# Editing a nanobody against purine nucleoside phosphorylase

The target was purine nucleoside phosphorylase: MLPAFAKWAGPSWPGVSAFCSERAGGVSQAPYAGMNLGIHVGDDPSAVAENRARLRTQLPADPCWLDQVHGTEVFDADASSEAQQSTLVNDSVSVWHPPRADAAITQTPGRVLAILTADCLPVVIVDEAATIIGAAHAGWRGLVGGVLESTLTRMAQATGASSSWKAWIGPAIGPQAFEVGADVRDAFLADDAGNDACFVPRLDVPGKWWADLPELAARRLRRAGVAQVELSGRCTVSEPSRYFSYRRDGTTGRIATLAWLNA

The starting binder was a nanobody of 119 residues: QVQLVESGGGLVQPGGSLRLSCAASGSISAFDYVGWYRQAPGEQRESVASMSTSGYTHYADSVKGRFTISRDNAKNTVALQMNSLKPEDTAVYYCHAVTLVTRAMVVYWGQGTQVTVSS

Let's begin with the site, numbering each chain sequentially rather than by an antibody scheme. The binder's CDR1 and CDR2 loops lay against a target helix, where binder S52 and S54 hydrogen-bonded to target E50. Binder M105, V107 and W109 paired backbone to backbone with a target strand, at W96, S94 and S92. And R103, in the binder's CDR3, reached the target's loops, resting on H40 and forming a salt bridge with D67.

Every structure and outcome here is a prediction, with no measurement behind it. Each trial edited the best design so far, which we'll call the parent.

## The helix and its neighbouring loops

Trial 1 combined Y33G in CDR1 with L100Y in CDR3, and predicted affinity fell sharply. Both original side chains had rested on target A49, and Y33 had also hydrogen-bonded to its backbone and touched target A53. Glycine may have left a hollow, or the new tyrosine may have crowded the site, but the variant could not be placed reliably enough to tell.

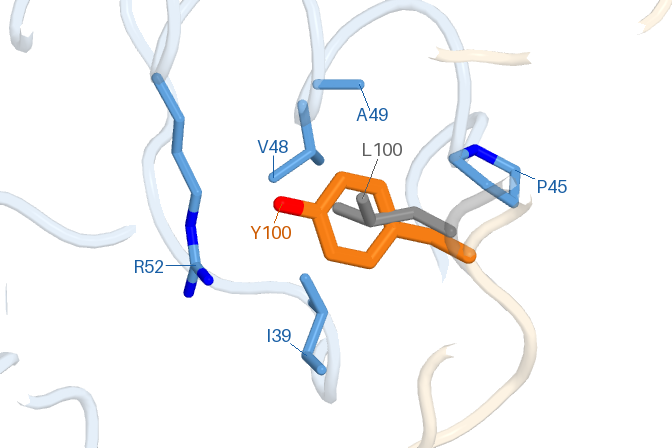
L100Y near target I39, P45, V48, A49 and R52, with the old side chain gray, the new one orange and target residues blue. In every panel, a dashed line is a polar contact in that particular model; the text counts only contacts that most of the models share.

Trial 2 made S52R in CDR2, with R103N and V106D in CDR3, and came out far behind in the prediction. No dependable pose emerged, so we can only reason from the parent. The edits put a bulky residue where serine had bonded to target E50, removed the charge that paired with target D67, and placed an acid beside the strand. Any of these could have hurt.

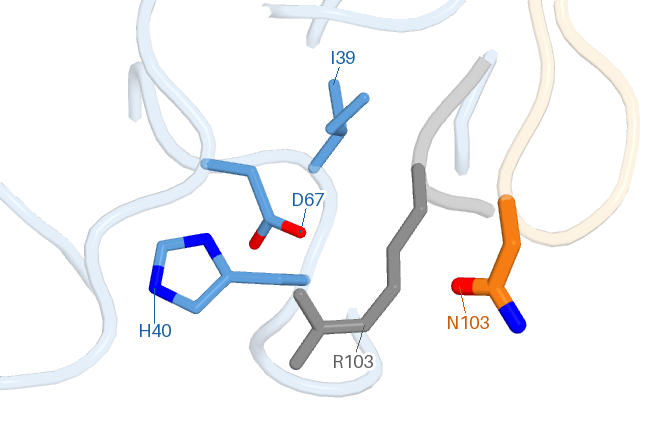
R103N, laid onto the parent's pose, with target I39, H40 and D67.

Trial 3, Y33L with A104G, was predicted to be neutral. Leucine gave up the bond to target A49, and glycine no longer leaned on target H97. Meanwhile binder L100 picked up target I39, and binder R103 traded packing against target H40 for a backbone hydrogen bond with H97. The lost contacts were apparently dispensable or compensated, and the parent stayed.

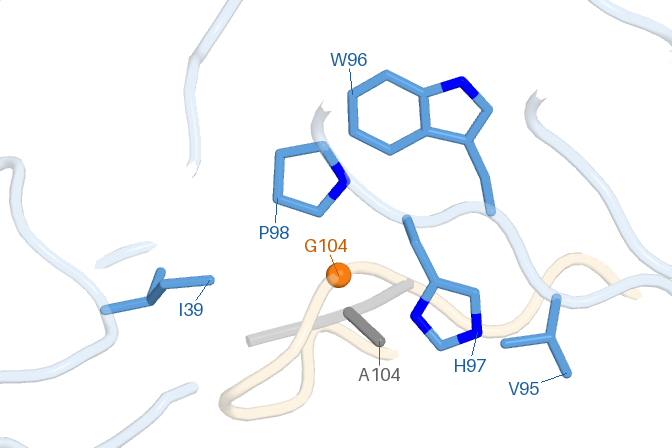
A104G among target I39, V95, W96, H97 and P98.

## CDR2 and the strand edge

Trial 4 paired S54L with V107I and brought a predicted gain. Leucine lacks serine's hydroxyl, but it packed against target E50 and bonded to it through the backbone, as did binder T53. Binder Y56 also settled against target A53. I107 kept the backbone bond to target S94, and its branched side chain is a type that suits strands. Either edit could have helped, and both were carried forward.

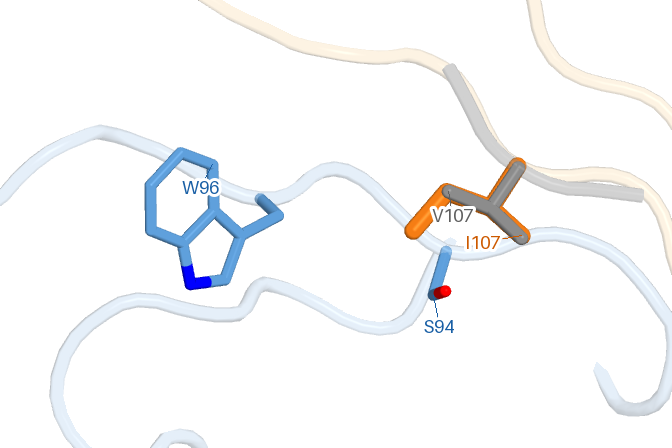
V107I beside target S94 and W96.

Trial 5 tried Y56F and A104G on this new parent, and the variant was less likely to bind, by the model. Without its hydroxyl, the ring lost a hydrogen bond to target R54, along with packing against target E50 and T57. Glycine again loosened the contact with target H97. Since A104G had been part of a neutral pair, suspicion leaned toward Y56F, though it was not tested alone.

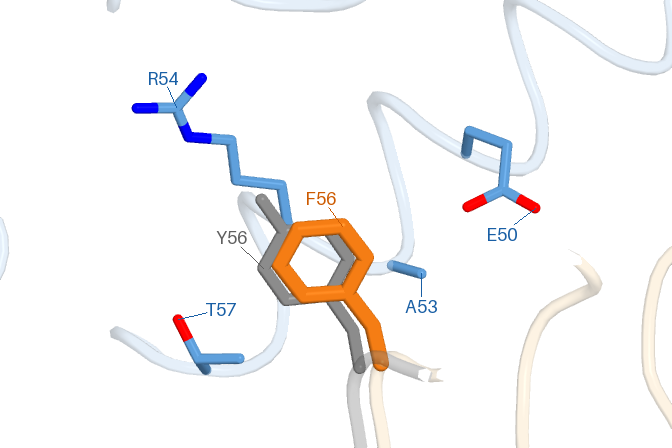
Y56F with target E50, A53, R54 and T57.

Trial 6, H58N with T102R, produced a large predicted loss. In the parent, binder H58 had both bonded to and rested against target R56, while binder T102 had sat against target H40. The variant had no trustworthy placement, so the contacts could not show which change mattered.

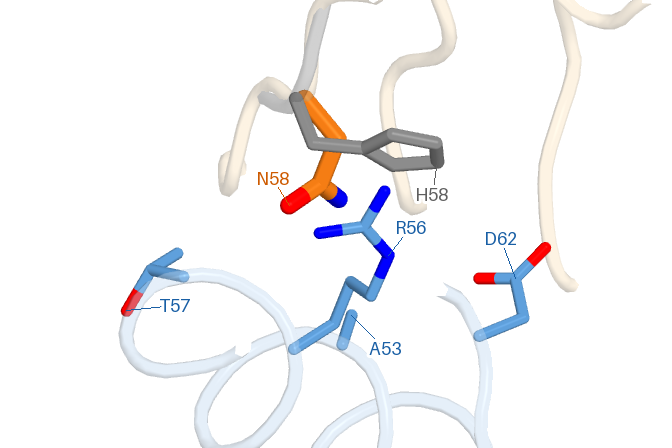
H58N, laid onto the parent's pose, with target A53, R56, T57 and D62.

Trial 7 introduced L54R, T102R and M105K, and predicted affinity fell. Binder K105 gained a salt bridge with target E82 while keeping its hold on W96. However, binder R102 only grazed target H40, and binder Y56 slipped off target A53. The binder's new R54 reached target V27 but also lay near the target's own R54. Lost packing and repulsion between like charges may have outweighed the salt bridge.

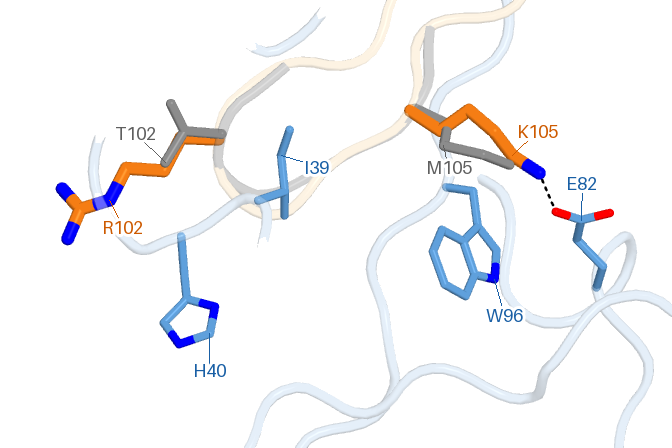
M105K and T102R with target I39, H40, E82 and W96.

Trial 8, Y56D with T102Q, was predicted to be strongly deleterious. The aspartate formed a salt bridge with target R54, but it also sat close to the negative charge of target E50, and the ring's broad packing was gone. Glutamine let go of target H40. The whole binder shifted, breaking CDR1's hydrogen bonds to target S46 and A49. The likely lesson is that a new charge has to suit all its neighbours.

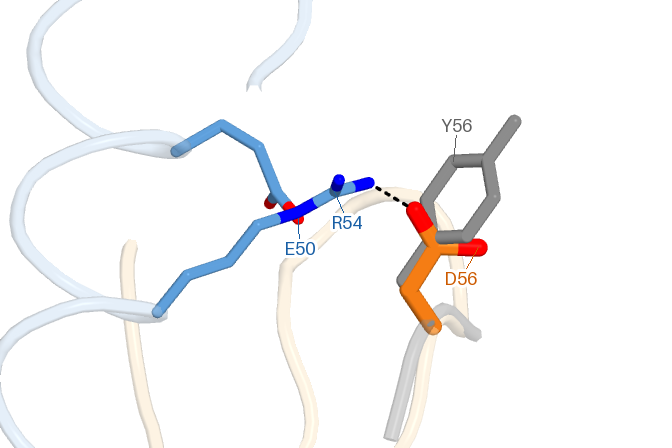
Y56D near target E50 and R54, with the parent laid onto the new pose.

Trial 9 made S52P and I107L, and it came out far behind in the prediction. L107 preserved the backbone bond to target S94. Proline, having no hydrogen-bond donor, could not replace serine's bond to target E50. Binder D32 moved toward target P45, and both it and Y33 lost hold of target A49. That pattern pointed toward the proline, without clearing the leucine.

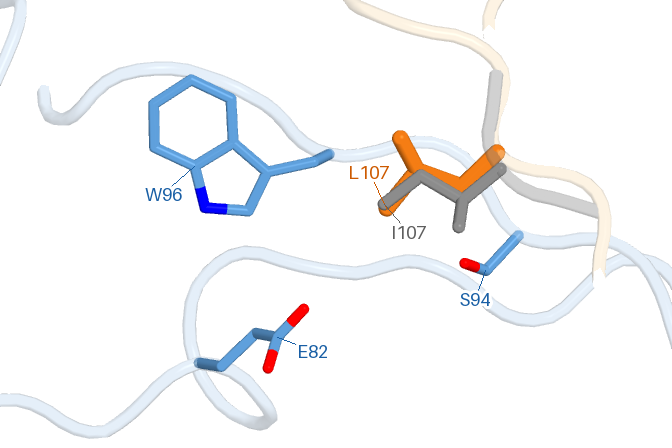
I107L beside target E82, S94 and W96.

With T53S, T102R and V106L, trial 10 was much less likely to bind, by the model. The strand actually gained packing, with binder L106 against target V95 and binder I107 against target W96. But binder positions 53 and 54 lost their backbone bonds to target E50, the new serine bonding to target S46 instead. Binder Y33 left target A49, and R102 merely brushed target H40. Extra strand contact evidently did not offset the other changes.

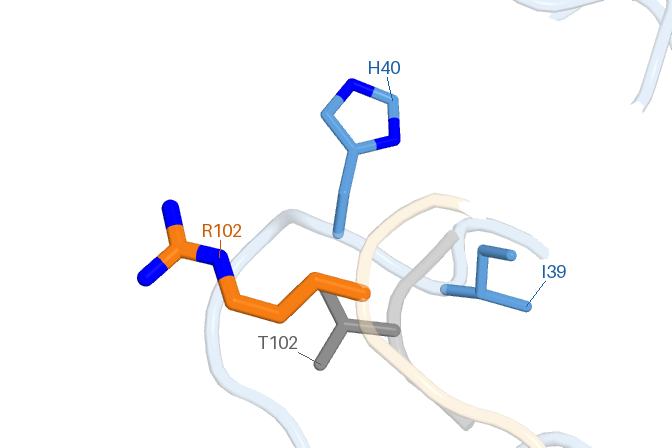
T102R beside target I39 and H40.

## Around target E50 and A49

Trial 11 combined L54R, Y56S and H58N, all in CDR2, and predicted affinity rose. Binder R54 now lay along target V27, A47 and E50, formed a salt bridge with D44 and hydrogen-bonded to S46. The small S56 offered its hydroxyl to target E50. N58 bonded to the backbone of target A53 and still rested on R56. In CDR1, D32 exchanged target S46 and A49 for P45.

Notice that L54R and H58N had each appeared in a losing variant. Perhaps removing the tyrosine ring let the arginine find a better position, though both earlier variants had also carried T102R. All three edits passed into the parent.

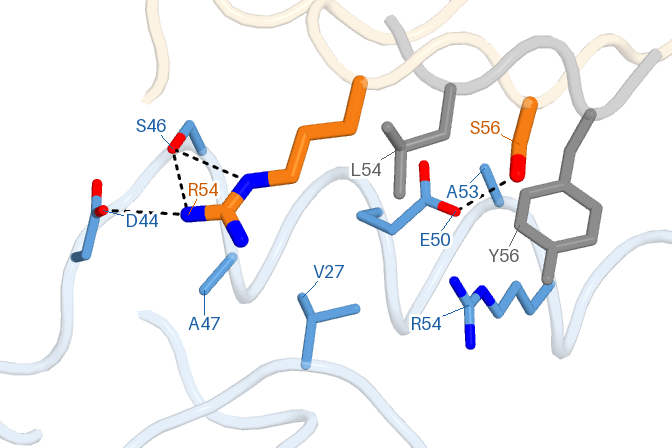
L54R and Y56S with target V27, D44, S46, A47, E50, A53 and R54.

Trial 12 paired Y33G with T102R, for a large predicted loss. Glycine gave up target A49, and the arginine found no stable partner. The binder moved, bringing its framework residues Y37, Q44 and S47 onto the helix, while CDR2 lost the S52 bond to target E50 and the salt bridge to target D44. Weakening the helix and loop contacts together may have let it slide.

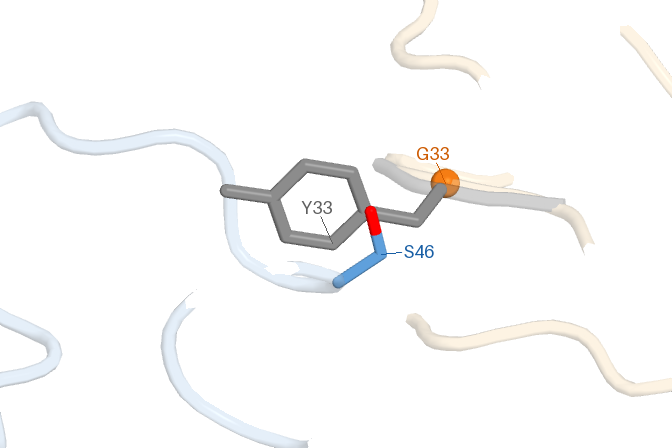
Y33G near target S46, with the parent laid onto the new pose.

## CDR3 and its surroundings

Trial 13, S52T with M105K, came out ahead in the prediction. Threonine retained a hydroxyl and the bond to target E50. Lysine's long chain lay against target W96 as methionine's had, with the backbone pairing intact, and its charged tip added a salt bridge with target E82. That bridge is a plausible reason for the gain, although the edits were not separated. Binder Y33 lost its grip on target A49 along the way. Both edits were kept.

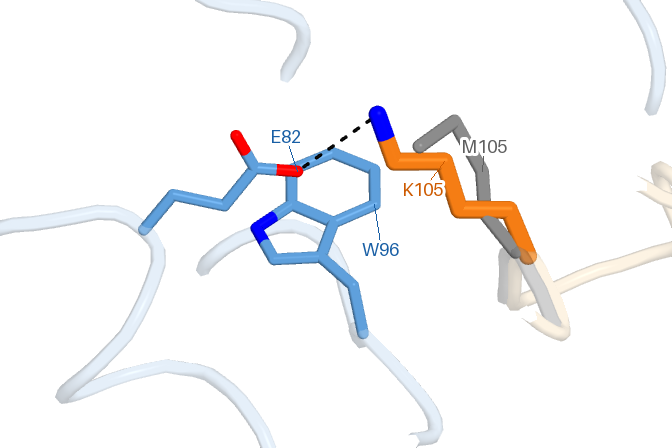
M105K with target E82 and W96.

Trial 14 made S56Y, N58M and R103N, and predicted affinity fell steeply. Tyrosine and methionine packed along the helix, but the hydrogen bonds from those positions to target E50 and A53 disappeared. Asparagine reduced the salt bridge with target D67 to a hydrogen bond and no longer rested on target H40. Added bulk seemed a poor substitute for these polar contacts.

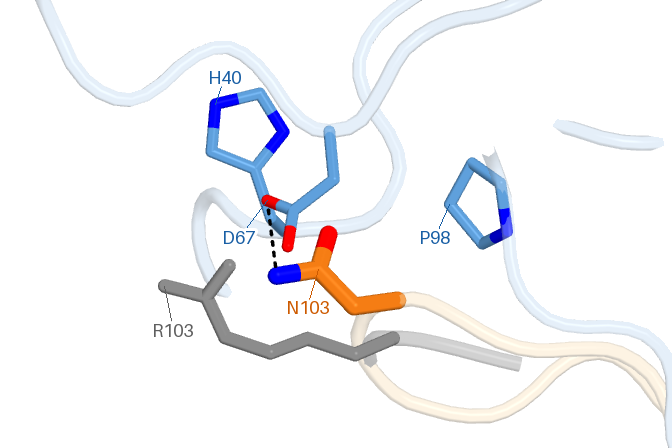
R103N with target H40, D67 and P98.

Trial 15, Y33L with L100Y, finished about level in the prediction, and the parent stayed. Binder Y33 had hardly been touching the target by then, so leucine had little to lose. Y100 kept target I39 but not A49, and binder T102 came off target H40. This tolerance suggests that glycine was the greater problem in trial 1, although the parents differed.

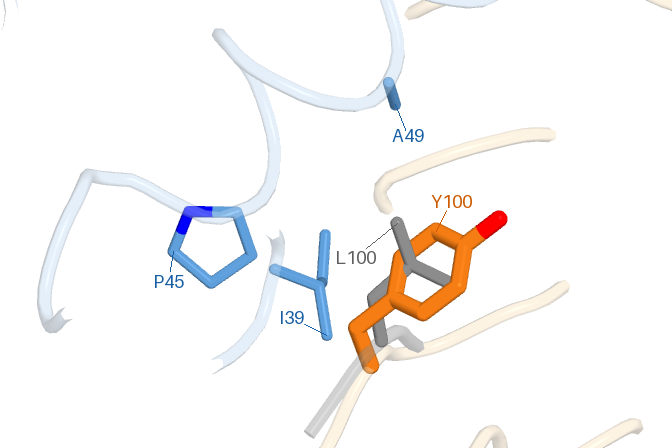
L100Y with target I39, P45 and A49.

## The whole interface

The best design came from trial 13: QVQLVESGGGLVQPGGSLRLSCAASGSISAFDYVGWYRQAPGEQRESVASMTTRGSTNYADSVKGRFTISRDNAKNTVALQMNSLKPEDTAVYYCHAVTLVTRAKVIYWGQGTQVTVSS

It carried S52T, S54R, Y56S, H58N, M105K and V107I. It came out far ahead of the start in the prediction, with a confidently modelled interface.

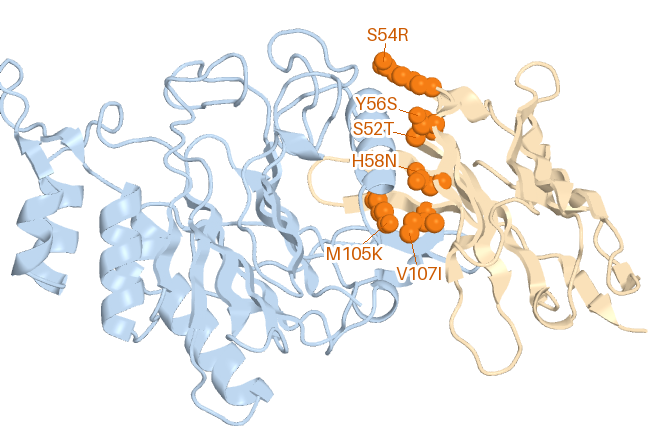
The final complex, with the target pale blue, the binder pale orange and side chains that differ from the start as orange spheres.

So what does this target want? At the helix, the predictions favored small hydroxyl side chains at binder positions 52 and 56, both bonding to target E50. These went with an arginine at 54 reaching target D44 and an asparagine at 58 bonding to the backbone of target A53.

Along the strand, they favored backbone pairing through binder positions 105, 107 and 109, with Y108 against target V93 and a lysine at 105 serving both target W96 and E82. At the loops, the favored design kept a hydrophobic residue at 100 against target I39, threonine at 102 by target H40, and arginine at 103 for target D67.

The predictions went against variants with glycine at binder position 33, proline or arginine at 52, aspartate at 56, arginine or glutamine at 102, or asparagine at 103. Each of those came with other edits, so treat them as cautions, and judge every side chain together with its neighbours.